The binder covers a patch of beta strands and an adjoining loop on a DUF4377 domain-containing protein from an unclassified Limnohabitans. Leucines and threonines lie among charged side chains on this surface, and the binder, a 67-residue minibinder, meets it with two helices and the loop between them. All structures and binding effects described here come from computation, not measurement.

Target sequence: MFIRLFLSSLLFISIQANAGICTREYAPVCGQLPHQSQTFSNRCMMKDAGASWVSDGECPAAHSNAPAKDITLTVAAHDVACMGAAPMRCLQVKEGKALTWSNFYSPIEGFTFTPGVQYKLLVRATPTANPPADMADTRYQLVRVLSRQPTPP

Starting binder sequence: QSVLDQLSEEELEEFYYIIDILIENGDIESEQDLRDFIRALMDENGLDFDFEEFYQIMLERYKEKQQ

The two are predicted to dock like this:
Amino acid sequence: MFIRLFLSSLLFISIQANAGICTREYAPVCGQLPHQSQTFSNRCMMKDAGASWVSDGECPAAHSNAPAKDITLTVAAHDVACMGAAPMRCLQVKEGKALTWSNFYSPIEGFTFTPGVQYKLLVRATPTANPPADMADTRYQLVRVLSRQPTPP
Amino acid sequence: QSVLDQLSEEELEEFYYIIDILIENGDIESEQDLRDFIRALMDENGLDFDFEEFYQIMLERYKEKQQ
Repeated sequence: MFIRLFLSSLLFISIQANAGICTREYAPVCGQLPHQSQTFSNRCMMKDAGASWVSDGECPAAHSNAPAKDITLTVAAHDVACMGAAPMRCLQVKEGKALTWSNFYSPIEGFTFTPGVQYKLLVRATPTANPPADMADTRYQLVRVLSRQPTPP
Repeated sequence: QSVLDQLSEEELEEFYYIIDILIENGDIESEQDLRDFIRALMDENGLDFDFEEFYQIMLERYKEKQQ
């Protein structure tokens, strides 16, 4: 009688894949992206998003005497999990013939994102003076879908 | 019936505005880029007038922006 099989060797390693870990400390900073400034929860989260440091604290409100401006955005077929001031989902966008995608930390009013479709959008960016605490300092509104391209599944 | 007969002045100005923004943003850098965009725009908006005629109207606008 020789078989004592100790099947105790299945280590349940809860592997959290933590490449690029930031702490959850709230020490807000303002970072500059190609298309917007954004409040990040801390410097680590800002650097992880590829933003350049502007200032400590939340981004200052844009002053409202700037006119609305229409821009074009290419929106990738997939959104991503991202970290602004809190966990959120970001569209992936680029302008013109830019070679790299950037996180977009604002909603685009009137736009419904569909996974698996790449869009080109005409979007109105309106600076907001003295925004409410729960509103970004720039409002983005869909003016028109210029094109859409389904990607293969 | 020509493309210009099928468009209101307001609609035509809207398409001119779109072309101007696309040039400013660097989406259109050549006549080939413009051609590709006009095809995509017509498909998205269900525009069924003559492609080449509409392209030529927008090409005149594009050339004006280059001057």

The binder's first helix lies across target D70, T72, R144 and L146, its loop reaches target T72, K97 and K120, and its second helix covers the target strand from R144 to R148. Each trial modifies the current lead, which at first is the starting design.

If E to F at position 14 and Y to G at position 17 are made, is the predicted result a stronger or weaker binder?

Neither; it is comparable, and the lead stays. On the first helix, F14 trades a salt bridge with target R144 for packing against R144 and L122, while G17 gives up the tyrosine's hold on target D70. Binder I18, I21 and L41 gain packing, which may offset the lost polar contacts.

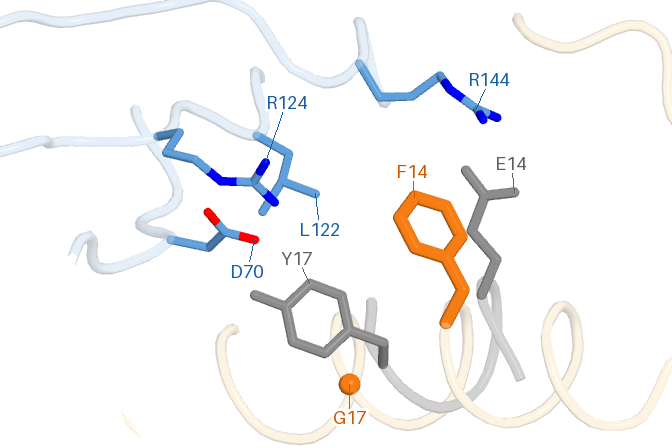
E to F at position 14 and Y to G at position 17, with old side chains gray, new ones orange, and target D70, L122, R124 and R144 blue. Only one of the repeated predictions is pictured each time, with dashes for its possible hydrogen bonds; some don't hold up in repeat predictions, and the text doesn't count them.

How should Y to F at position 17 be placed against the current lead in predicted binding?

Below it. Without the hydroxyl, the ring cannot hydrogen bond to target D70 and only grazes D70 and R124. Binder I18 also loses target L146. The hydroxyl seems useful, although the previous trial shows that its loss can be absorbed in another setting.

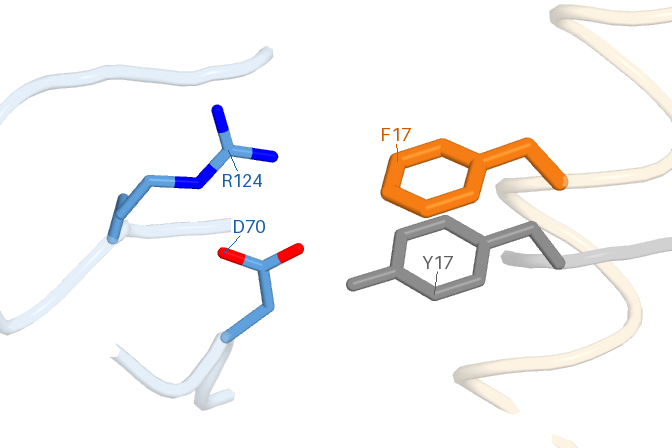
Y to F at position 17, beside target D70 and R124.

Would R to K at position 35 be expected to make binding worse or better?

Neither, so R35 stays. This second-helix position makes no lasting contact with the target as either residue, and the mutation preserves its positive charge.

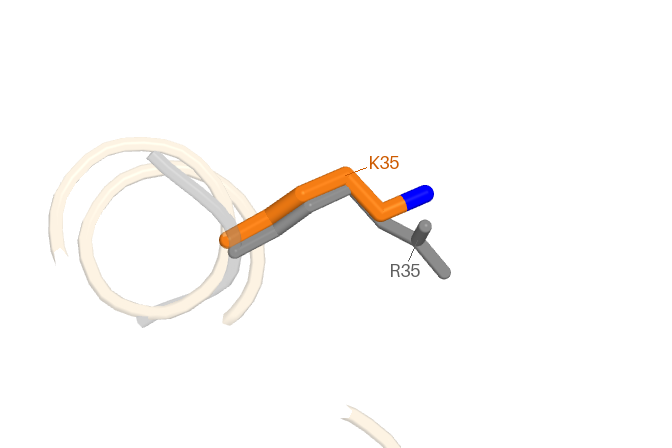
R to K at position 35, with no target residue near enough to draw.

In modelled binding, is N to V at position 25 with E to Y at position 29 an improvement or a regression?

A large regression. On the first helix, V25 rests against target G96 in place of hydrogen bonding to T72, and in the loop, Y29 loses contact with target K97. Binder D27 also loses its hydrogen bond to target T72. New packing by binder L41 and N45 apparently cannot make up for this, and either mutation could be responsible.

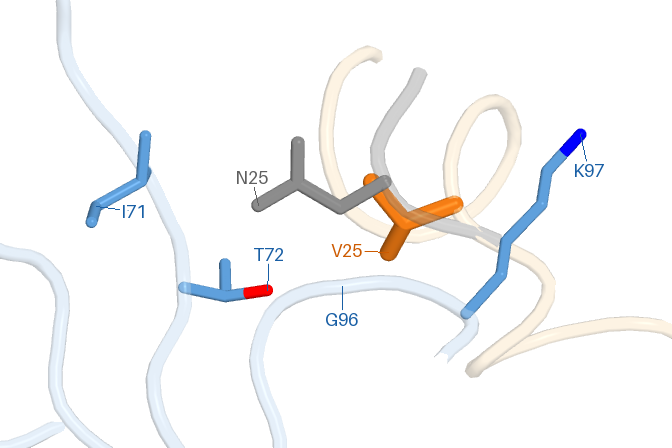
N to V at position 25, near target I71, T72, G96 and K97.

Does Y to D at position 17 with D to Q at position 27 give the target a stronger predicted partner?

No, a far weaker one, with no reliable bound arrangement. In the lead, Y17 hydrogen bonds to target D70, while D27 in the binder's loop hydrogen bonds to target T72 and forms a salt bridge with K120. Placing an acid near an acid and removing the lysine's charged partner could both hurt.

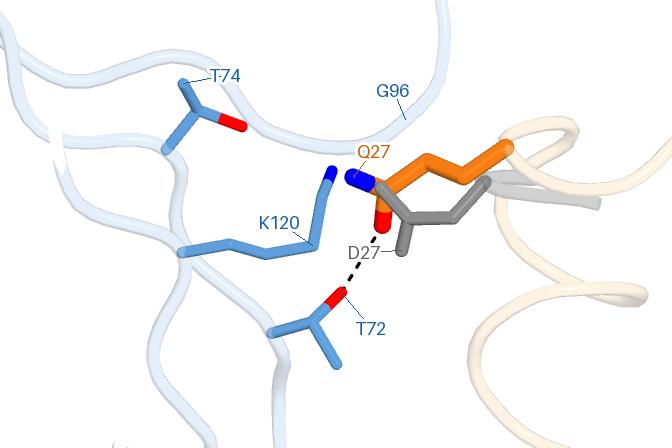
D to Q at position 27, with target T72, T74, G96 and K120.

With I to G at position 21, is the binder predicted to become less sticky toward the target?

Yes, less sticky. I21, on the first helix, only brushes target D70, I71, T72 and L122, yet without it the binder shifts. Despite some new contacts, the hydrogen bonds from Y17 to target D70 and from N25 to target T72 disappear. Isoleucine may act as a spacer, and glycine may also loosen the helix.

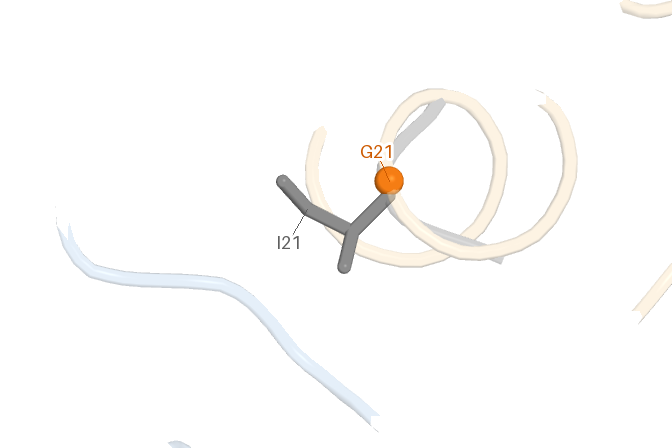
I to G at position 21, with the old binder laid onto the new pose and no target residue close enough to draw.

If the mutation is instead I to Y at position 21, is the computed binder stronger or weaker?

Much weaker. The isoleucine's light contacts give way to a complex that cannot be modelled with confidence. A plausible reading is that the space between helix and target is too tight for a tyrosine ring.

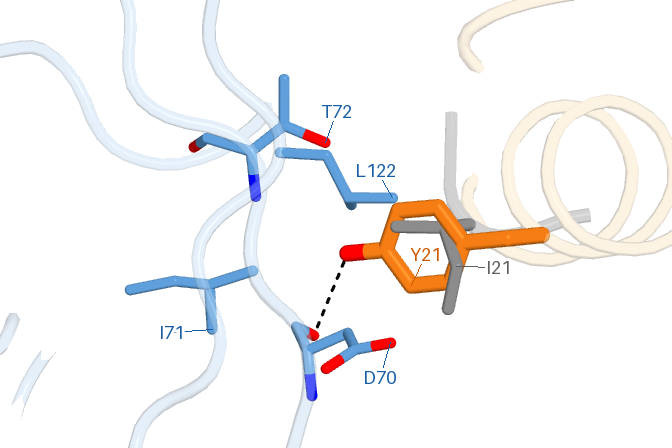
I to Y at position 21, facing target D70, I71, T72 and L122.

Where does L to W at position 22 with D to Q at position 27 stand against the current lead in expected binding?

Far below it, and the binder finds no dependable placement. L22 on the first helix normally sits against target T72, where tryptophan may be too bulky. Glutamine again removes the charge that pairs with target K120, so this trial cannot separate the two causes.

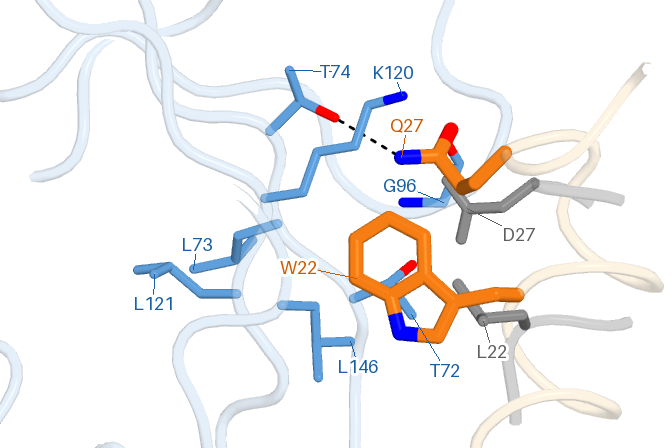
L to W at position 22 and D to Q at position 27, among target residues including T72, T74, K120 and L146.

Hypothetically, would N to Q at position 45 make predicted binding worse or better?

Better, and this variant becomes the current lead. N45 on the second helix hydrogen bonds to target R144. Glutamine keeps that bond, lies against the arginine and adds a hydrogen bond to the backbone of target V145, while binder L41 settles onto target L146. The extra methylene probably lets the amide reach the strand's backbone.

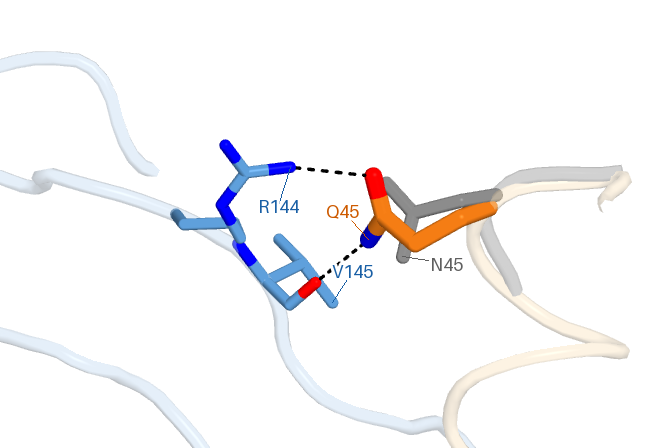
N to Q at position 45, beside target R144 and V145.

Is I to Y at position 21 with E to Q at position 29 a predicted improvement or a regression from this new lead?

A severe regression. In the lead, I21 touches target I71 and E29 touches target K97, but the variant's position on the target is uncertain. Tyrosine at 21 does similar damage alone, making it the likelier cause and leaving the effect of Q29 unknown.

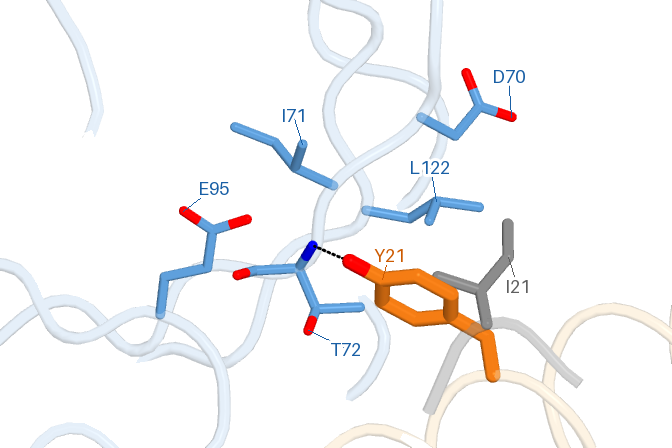
I to Y at position 21, with target D70, I71, T72, E95 and L122.

Does N to M at position 25 with L to F at position 41 give the target a stronger modelled partner?

Yes, a stronger partner, and both mutations join Q45 in the current lead. M25 exchanges a hydrogen bond to target T72 for packing across I71, T72 and E95. On the second helix, F41 meets target L146 as leucine does, perhaps covering it more fully with its broad ring. This trial alone cannot divide the credit.

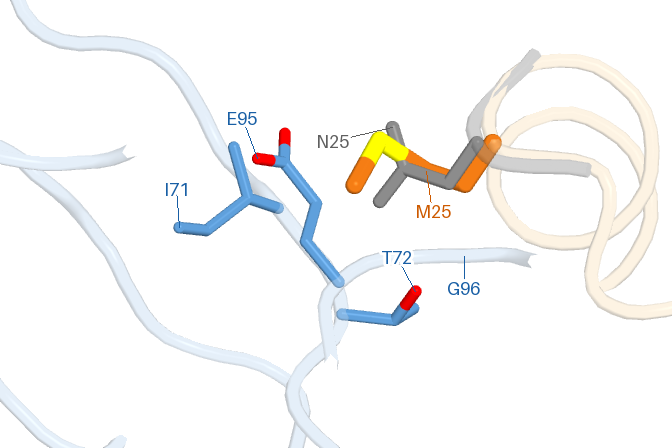
N to M at position 25, near target I71, T72, E95 and G96.

With Y to H at position 17 and F to W at position 41, is the binder expected to become less sticky?

Yes, far less sticky. H17 still hydrogen bonds to target D70 but no longer packs against it, and W41 scarcely meets target L146. Both sites lose close contact, possibly because one ring is too small and the other too large to seat well, though their shares of the loss are unknown.

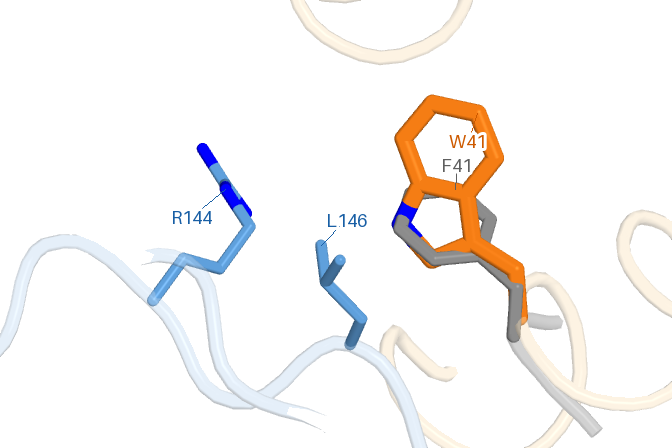
F to W at position 41, beside target R144 and L146.

If E to Q at position 14 and L to P at position 22 are made, is a stronger or weaker binder predicted?

A much weaker one, lacking a trustworthy bound structure. Glutamine cannot keep the salt bridge to target R144, and proline replaces the leucine resting on target T72. Proline tends to break helices and the first trial tolerates losing E14, so P22 is the stronger suspect, although it is not tested alone.

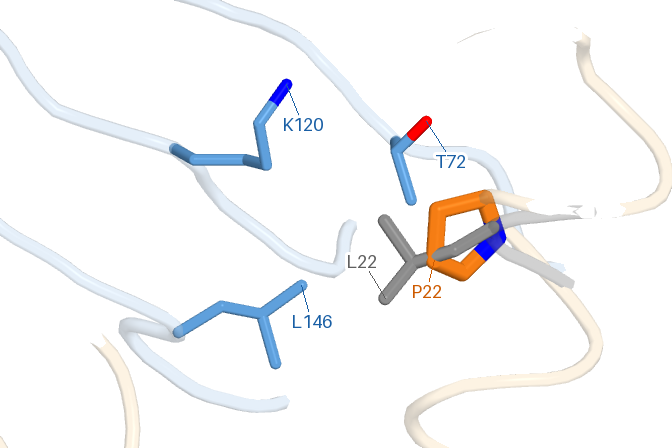
L to P at position 22, with the variant laid onto the earlier design's pose near target T72, K120 and L146.

How should M to N at position 25 with D to Y at position 27 be placed against the current lead in computed binding?

Below it. N25 recovers its hydrogen bond to target T72 at the cost of the methionine's packing. Y27 leans on target G96 and K120 but loses the aspartate's hydrogen bond and salt bridge, for which packing may be a poor substitute.

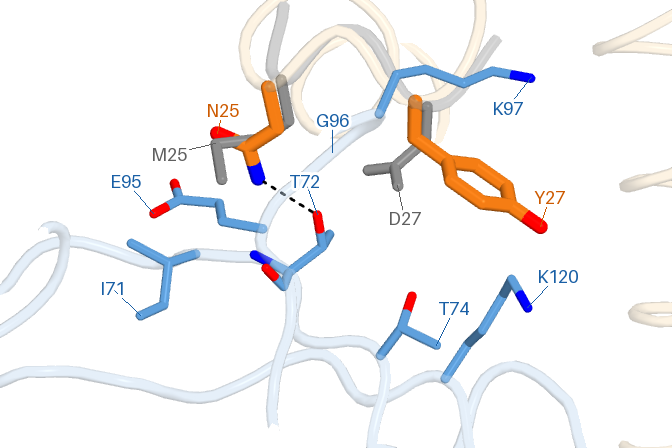
M to N at position 25 and D to Y at position 27, with target residues including T72, E95, G96 and K120.

Would I to K at position 21 with D to T at position 27 make modelled binding worse or better?

Worse. K21 leaves target L122 to lie against D70 and hydrogen bond to its backbone. T27 touches target K120, without the salt bridge or the hydrogen bond to T72. The loss could stem from the missing nonpolar contact, the missing negative charge or both.

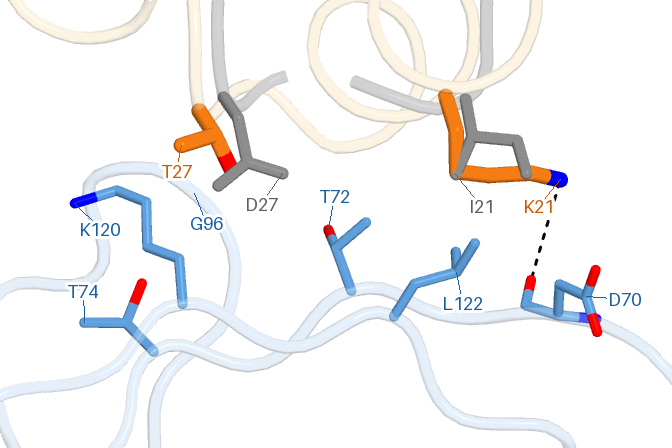
I to K at position 21 and D to T at position 27, with target residues including D70, T72, K120 and L122.

In predicted binding, is M to N at position 25 by itself an improvement or a regression?

Neither; it performs on par, and the lead keeps M25. The hydrogen bond to target T72 returns, while the methionine's packing and the contact between binder I21 and target L122 go. This points to F41 as the source of the earlier joint gain, and to Y27 as the source of the loss when it accompanies N25.

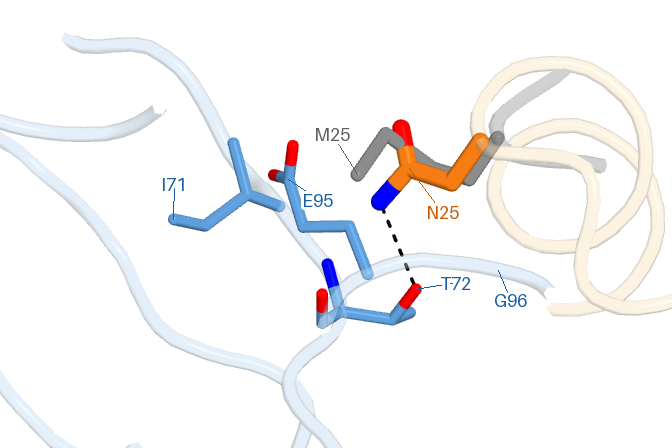
M to N at position 25, near target I71, T72, E95 and G96.

Does L to K at position 22 give the target a stronger predicted partner than the current lead?

No, a far weaker one. The binder adopts a different pose, in which K22 leaves target T72 for a salt bridge with D70 and comes close to the like charge of target R124. The leucine's snug site probably cannot accommodate a charge, and the new salt bridge does not appear to repay the rearrangement.

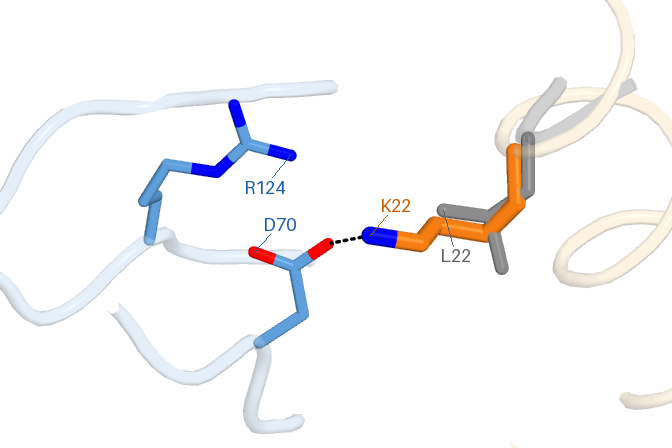
L to K at position 22, with the old binder laid onto the new pose near target D70 and R124.

The best design overall carries N to M at position 25, L to F at position 41 and N to Q at position 45. It is predicted to bind far better than the starting design, and its interface is modelled with confidence.

Final binder sequence: QSVLDQLSEEELEEFYYIIDILIEMGDIESEQDLRDFIRAFMDEQGLDFDFEEFYQIMLERYKEKQQ

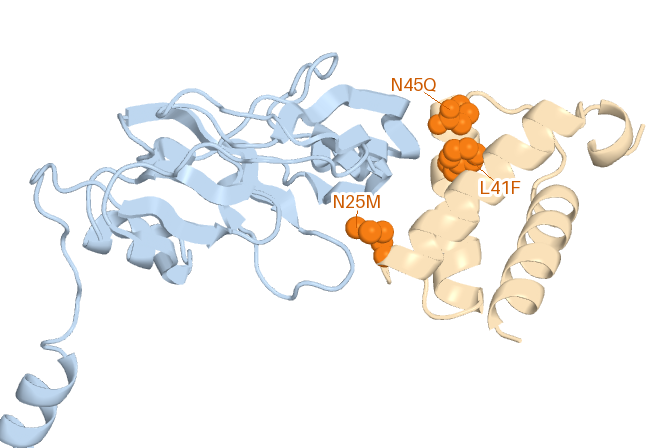
The whole final complex, with the target pale blue, the binder pale orange and side chains that differ from the start as orange spheres.

What, then, does this target want from a binder?

The predictions favor a nonpolar center with well-placed polar contacts around it. Binder I18, F37 and F41 gather on target L146, with I21 against target L122 and L22 against target T72. Phenylalanine appears to suit position 41, and glutamine at 45 reaches both target R144 and the V145 backbone. Aspartate is favored at 27, facing target T72 and K120: every replacement fares worse, though always alongside another mutation. Tyrosine at 17 serves target D70 better than phenylalanine does, and position 25 accepts either methionine or asparagine. Binder E14, D33 and E44 pair with target R144, K97 and R148 respectively, although E14 can be replaced in at least one combination and the other two are untested.

The predictions argue against glycine or tyrosine at 21 and lysine at 22. With less certainty, because the mutations come in pairs, they also discourage proline or tryptophan at 22, valine at 25 and tryptophan at 41.